Designing a minibinder against a Fibrobacter redox-active protein

Our target is a redox-active protein of the C_GCAxxG_C_C family from Fibrobacter, possibly just one domain of it.

Here is its sequence: MSEKISEIAKVYHKEHGNCAVSVTYGYWRAQGKSEEEALALAMEVKQFSGGRAPDGTCGALHAAKLLAPQDAAKLVEIFQQGAKGCTRCQEIRPNAVIPCNRCVELAGEALDSLKK

And here is our starting minibinder, 64 residues long: SADRQVEILKELMRDMGVDPNDPRFRRLLALYRNIVENNPNMSSEDLRALHEIFRAMIDRMEAQ

Predicted starting complex, target first:
């Protein structure tokens, strides 16, 4: 009965916000960590939402790359496919490419797809 | 090993003038350890990228 990272992160984001925290929380919960443990680890990435990640990278995408560094290039590729080629908040938000919650879901889906 | 990688991050912190034993960084070090444990086959390039991210997190915390 494993849950998908994308679903946990999407629900968390809807209730609490913060794209980077949401993806990271979903990741650790899907790994079997308790709510308390997953949240404690996820709060460390709070600073990367709102365009504050390096180069203005989407906070959800940035969190995914942090969590699975060896898959970073593939994660970017998958995210770009769902975001019309975009990776940065300044590309996505002003142009309404996709909503922030969908960015969270998409980053979670990318992580889910790379599980073996 | 995760122990070795954690020590490498601590050395980076010392090079930045940051005390790795400062309680403010306890959860950040735990996050790093858990990521390394989940990604045992990272290349040197992957590790450098990860360290860049953690350097930025540490810089942000020090600026506060």
């Amino acid at each position: 009965m494993s849950e998908k990272i994308s679903e946990i992160a999407k629900v968390y984001h809807k209730e609490h916000g913060n794209c980077a925290v949401s993806v990271t929380y979903g990741y650790w919960r899907a790994q079997g960590k308790s709510e308390e443990e997953a949240l404690a680890l996820a709060m460390e990435v709070k600073q990367f939402s709102g365009g504050r990640a390096p180069d203005g990278t989407c906070g959800a995408l940035h969190a995914a790359k942090l969590l699975a560094p060896q898959d970073a290039a593939k994660l970017v590729e998958i995210f770009q496919q769902g975001a019309k080629g975009c990776t940065r908040c300044q590309e996505i938000r002003p142009n309404a490419v996709i909503p922030c919650n969908r960015c969270v879901e998409l980053a979670g889906e990318a992580l889910d797809s790379l599980k073996k | 090993s995760a122990d070795r990688q954690v020590e490498i991050l601590k050395e980076l912190m010392r090079d930045m003038g940051v005390d790795p034993n400062d309680p403010r960084f306890r959860r950040l070090l735990a996050l790093y350890r858990n990521i390394v444990e989940n990604n045992p086959n990272m290349s040197s390039e992957d590790l450098r990228a990860l360290h860049e991210i953690f350097r930025a997190m540490i810089d942000r915390m020090e600026a506060q």

The site is mostly helical. The target offers a hydrophobic surface that includes W28, L41, F48, L66 and P69, along with polar groups from Y27, Q31, K33, E44, Q47 and Q70. The binder meets it with helix 2, helix 3 and the loop between them. Every structure and outcome here is computed rather than measured, with each edit judged by how a structure predictor rates the interface. We compare each mutant with the best design so far, the current lead.

1. We begin with N39Q in the binder's loop, where the asparagine hydrogen-bonds to the backbone of target L67. The mutant is predicted to bind more weakly. It has no reliable pose, but glutamine's extra carbon may put the amide out of register with that backbone.

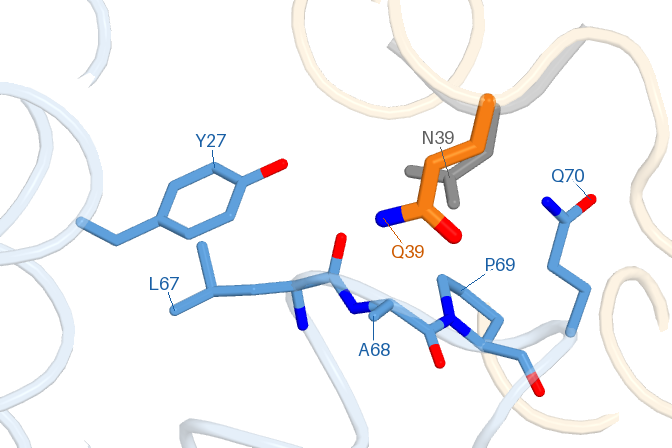
N39Q overlaid on the earlier pose near target Y27 and L67 to Q70, with the old side chain gray, the new one orange and target residues blue. Each close-up shows one of several predicted models, with close polar atoms joined by dashes; a bond that most other predictions lack is treated as absent in the text.

2. Next is R27Q in helix 2, where the arginine rests against target A40 and E44. Predicted affinity decreases, and the binder's placement becomes uncertain. Losing a positive charge beside E44 is a plausible cause.

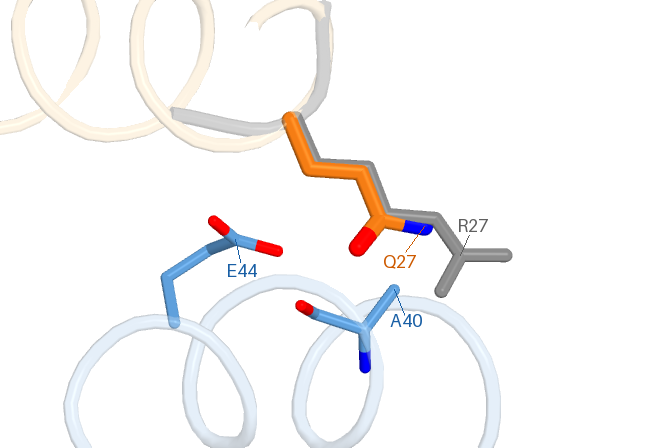
R27Q overlaid on the earlier pose, with target A40 and E44.

3. A30L enlarges a helix 2 alanine that only grazes target L41. This mutant is predicted to bind more tightly and becomes the current lead. The leucine settles against L41, probably burying more hydrophobic surface. Elsewhere, the backbone of binder N41 gains a hydrogen bond to target Q70.

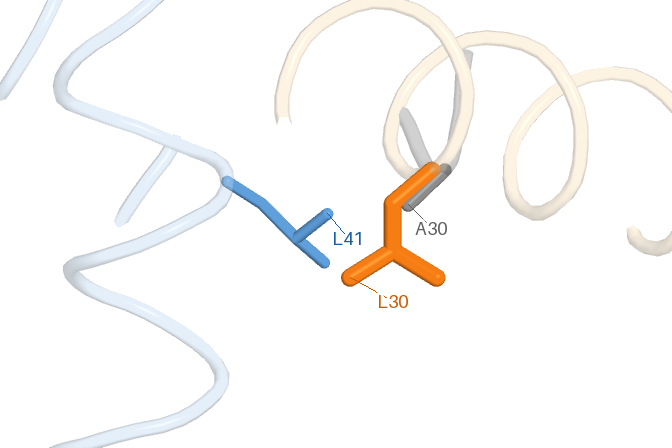
A30L beside target L41.

4. With L30 in place, N39Q comes up again. The asparagine still bonds to the backbone of target L67 and now also touches P69. Predicted affinity decreases sharply. No dependable pose emerges, so we can only suspect that the longer amide fits poorly in this setting.

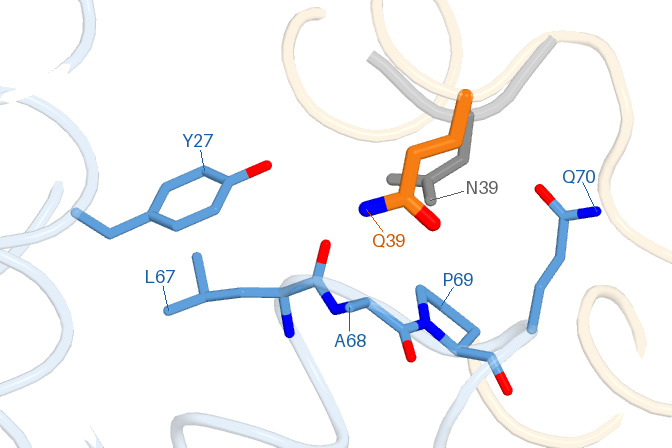
N39Q superimposed on the earlier pose, with target Y27 and L67 to Q70.

5. N34R replaces a helix 2 asparagine that lies against target W28 and L41 and hydrogen-bonds to K33. The mutant is predicted to bind far more weakly and cannot be placed with confidence. Arginine likely loses the hydrogen bond while bringing positive charge toward the lysine.

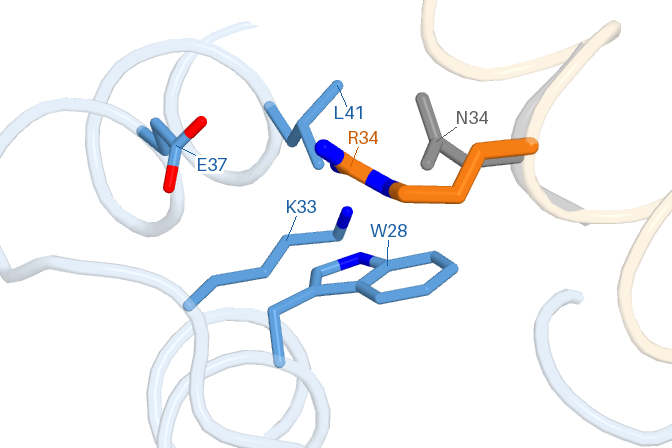
N34R overlaid on the earlier pose, with target W28, K33, E37 and L41.

6. Over in helix 3, we have R60W. In the current lead, this arginine contacts target Q47 and F48 and hydrogen-bonds to the backbones of Q47 and R52. We see a large decrease in predicted affinity, with no trustworthy pose. Perhaps the rigid indole is too bulky for this partly polar spot.

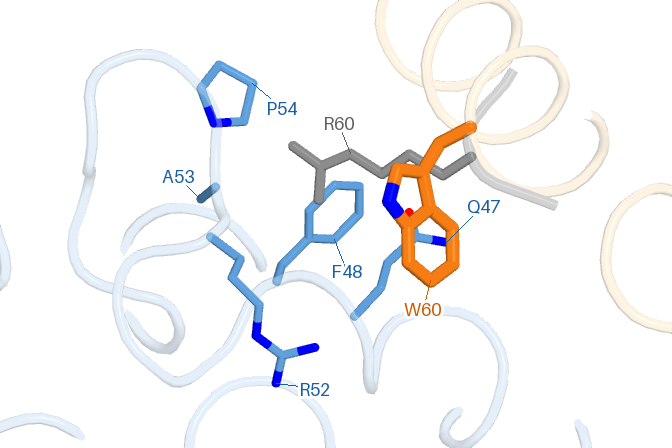
R60W overlaid on the earlier pose, with target Q47, F48 and R52 to P54.

7. N38I changes a helix 2 asparagine that hydrogen-bonds to target Y27 and Q31 and leans on W28. Binding is predicted to be much weaker, and the pose is uncertain. Isoleucine's side chain cannot form hydrogen bonds, which probably accounts for the loss.

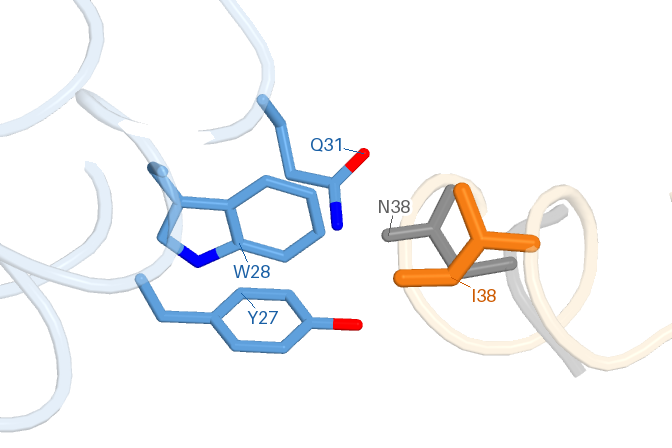
N38I with target Y27, W28 and Q31.

8. Now N34E, N38H and D46K arrive together. Binder N34 meets target W28, K33 and L41; binder N38 meets target Y27, W28 and Q31; and D46, in helix 3, touches target P69 and Q70. The combination is predicted to bind far more weakly, without a convincing pose. Disturbed hydrogen bonds may contribute, but we cannot single out any edit.

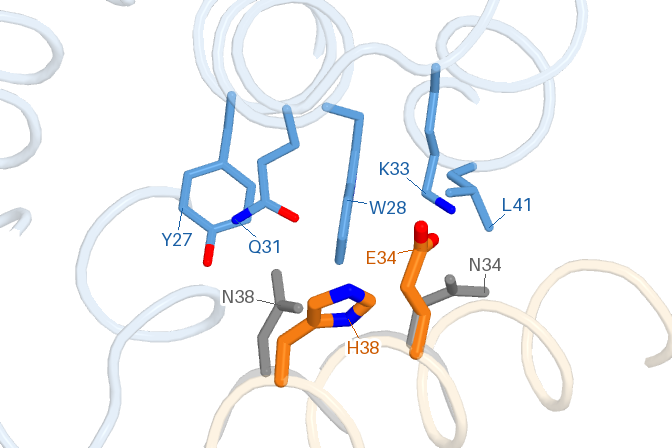
N38H and N34E overlaid on the earlier pose, with target Y27, W28, Q31, K33 and L41.

9. M61K replaces a helix 3 methionine that hardly reaches target E44. Predicted affinity increases, so K61 joins L30 in the current lead. The lysine forms a salt bridge with E44, and that charge pairing is the likely source of the gain.

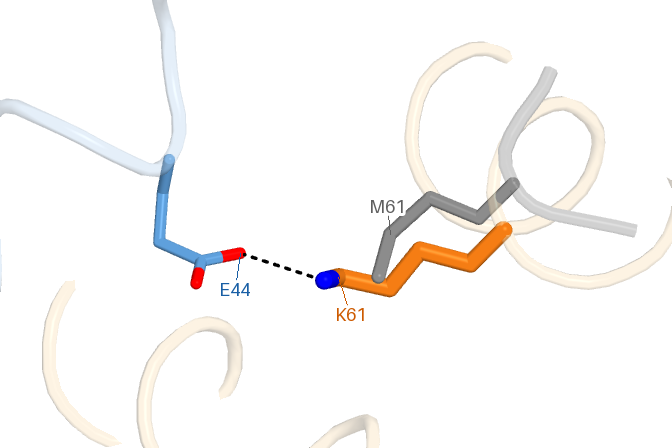
M61K beside target E44.

10. Next door is R60N. At this stage the arginine lies against target Q47, close to the positive charge of target R52. The mutant is predicted to bind more tightly, and the edit is carried forward. Asparagine keeps the Q47 contact while presumably relieving the repulsion, without tryptophan's bulk.

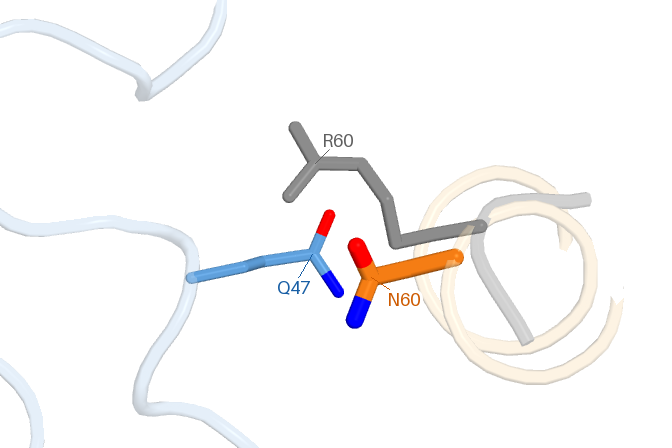
R60N beside target Q47.

11. This mutant combines N39Q, D46Q and M57I. Binder N39 bonds to the backbone of target L67 and touches A68, P69 and Q70. In helix 3, D46 contacts target P69, and M57 contacts target F48. Predicted affinity increases, and all three edits enter the current lead. Binder Q39 and Q46 both hydrogen-bond to the backbone of target Q70, while I57 stays against F48. Binder L28 now reaches target E44, and binder I35 adds target W28 and L67, although binder F54 leaves target L66. N39Q alone lowered predicted affinity in earlier backgrounds, so its effect may depend on its neighbors, or the other edits may outweigh it.

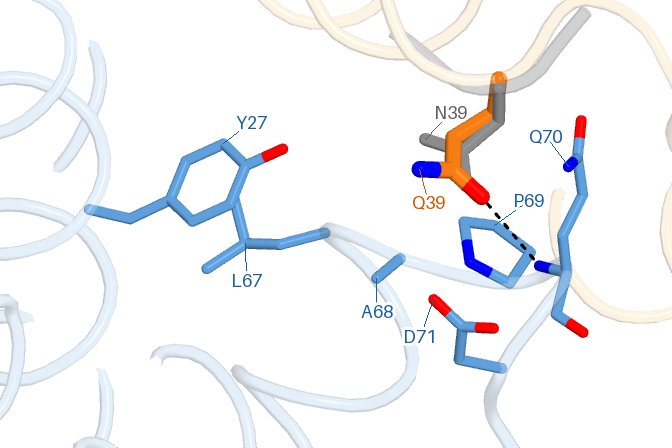
N39Q with target Y27 and L67 to D71.

12. N38R alters the helix 2 asparagine that still hydrogen-bonds to target Y27 and Q31. Predicted affinity decreases steeply, and no reliable pose is found. Arginine is polar, but probably too long to reproduce asparagine's geometry.

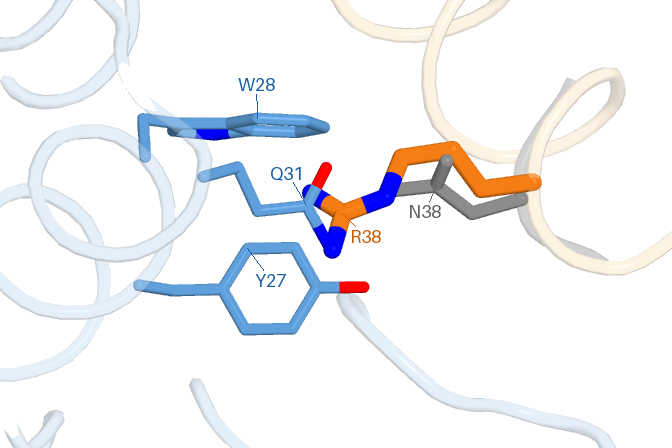
N38R overlaid on the earlier pose, with target Y27, W28 and Q31.

13. N38V swaps that same partner of target Y27 and Q31 for a small, branched residue. The mutant is predicted to bind much more weakly. Valine merely brushes target Y27, W28 and Q31, suggesting that compact size cannot replace the hydrogen bonds. Binder M42 and Q46 also lose hydrogen bonds to target Q70, and binder I35 loses target L67, though binder N60 gains a hydrogen bond to target Q47.

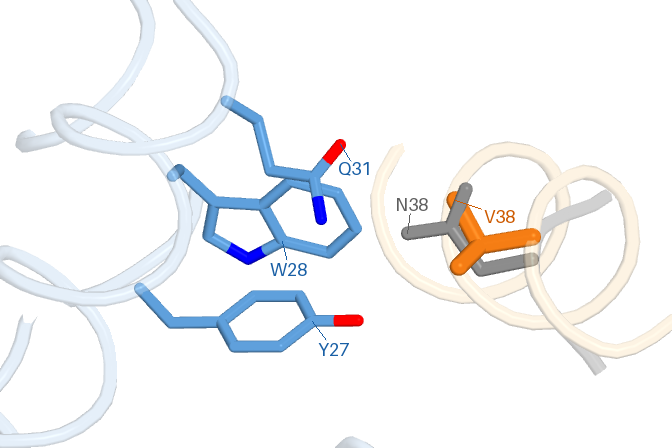
N38V with target Y27, W28 and Q31.

14. A56R lengthens a helix 3 residue that just skims target Q47. Here predicted affinity decreases. The arginine reaches target F48 and P54, but binder I35 loses target L67 and binder L50 loses target L66. The new contacts may come at the expense of more useful hydrophobic packing.

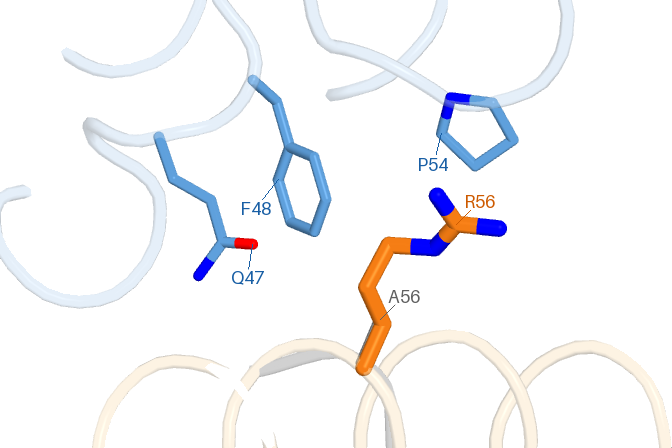
A56R with target Q47, F48 and P54.

15. N34L replaces the helix 2 asparagine that rests on target W28 and hydrogen-bonds to K33. Far weaker binding is predicted. Leucine finds no consistent partner, and binder I35, Q46 and L50 lose their packing against target W28, Q70 and L66, respectively. The asparagine's hydrogen bond may help seat the wider interface.

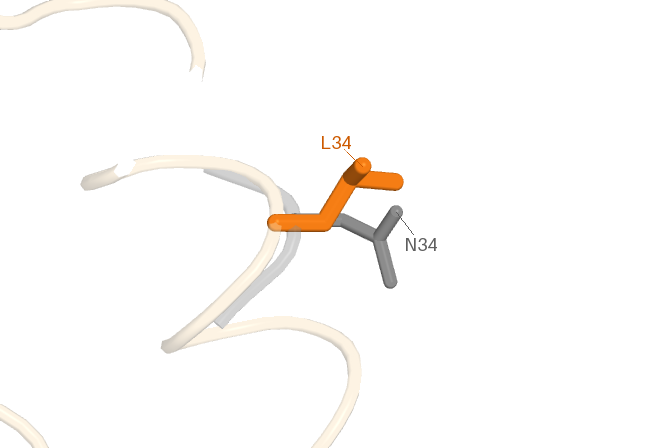
N34L with the old binder overlaid on the new pose, and no target residue near enough to draw.

16. L50I changes the shape of a helix 3 side chain nestled against target L66 and P69. Predicted affinity decreases greatly, leaving no dependable pose to explain why. Isoleucine is similarly hydrophobic, but branching nearer the backbone may spoil the fit.

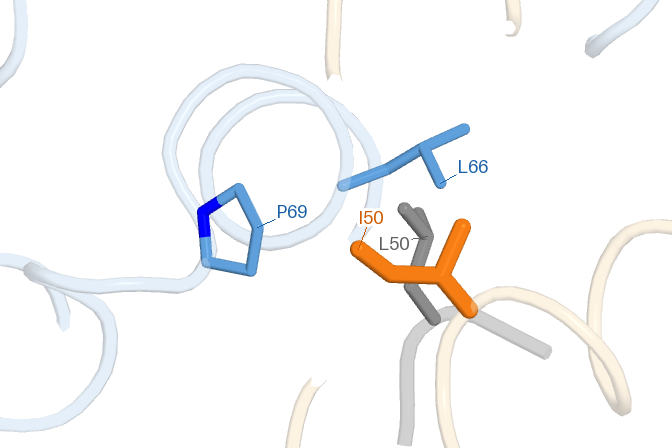
L50I overlaid on the earlier pose, with target L66 and P69.

The best design overall is mutant 11, carrying A30L, N39Q, D46Q, M57I, R60N and M61K. It is predicted to bind far more tightly than the start, with a confidently modelled interface.

Here is its sequence: SADRQVEILKELMRDMGVDPNDPRFRRLLLLYRNIVENQPNMSSEQLRALHEIFRAIIDNKEAQ

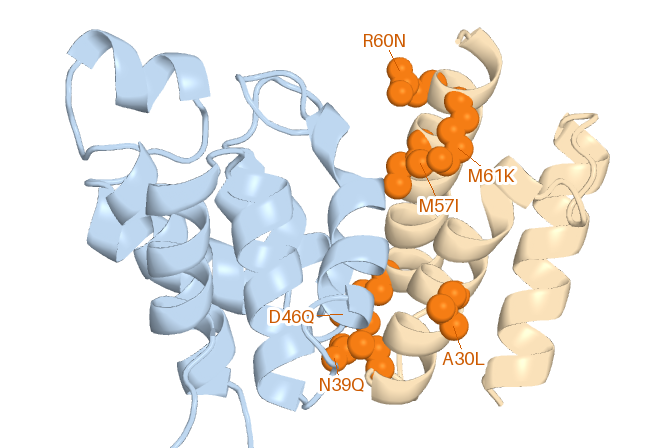
The whole final complex, with the target pale blue, the binder pale orange and side chains that differ from the start as orange spheres.

So what does this target want? The predictions favor short amides on helix 2: binder N34 for target K33, and binder N38 for target Y27 and Q31. Hydrophobic binder residues L31, I35, L50, I53 and I57 cover target W28, L41, F48, L66 and P69, although of these positions only 50 is edited alone. Leucine is also favored over alanine at binder position 30, though its contact with target L41 is not prominent in the final model.

Around that surface, the predictions favor positive residues at binder positions 27 and 61, near target E44, and a small neutral amide at binder position 60. Glutamines at binder positions 39 and 46 engage the backbone of target Q70, but are supported only as a set with I57. The changes to avoid, as predicted, are N39Q alone, hydrophobic or long charged replacements at binder positions 34 and 38, glutamine at 27, isoleucine at 50, arginine at 56 and tryptophan at 60.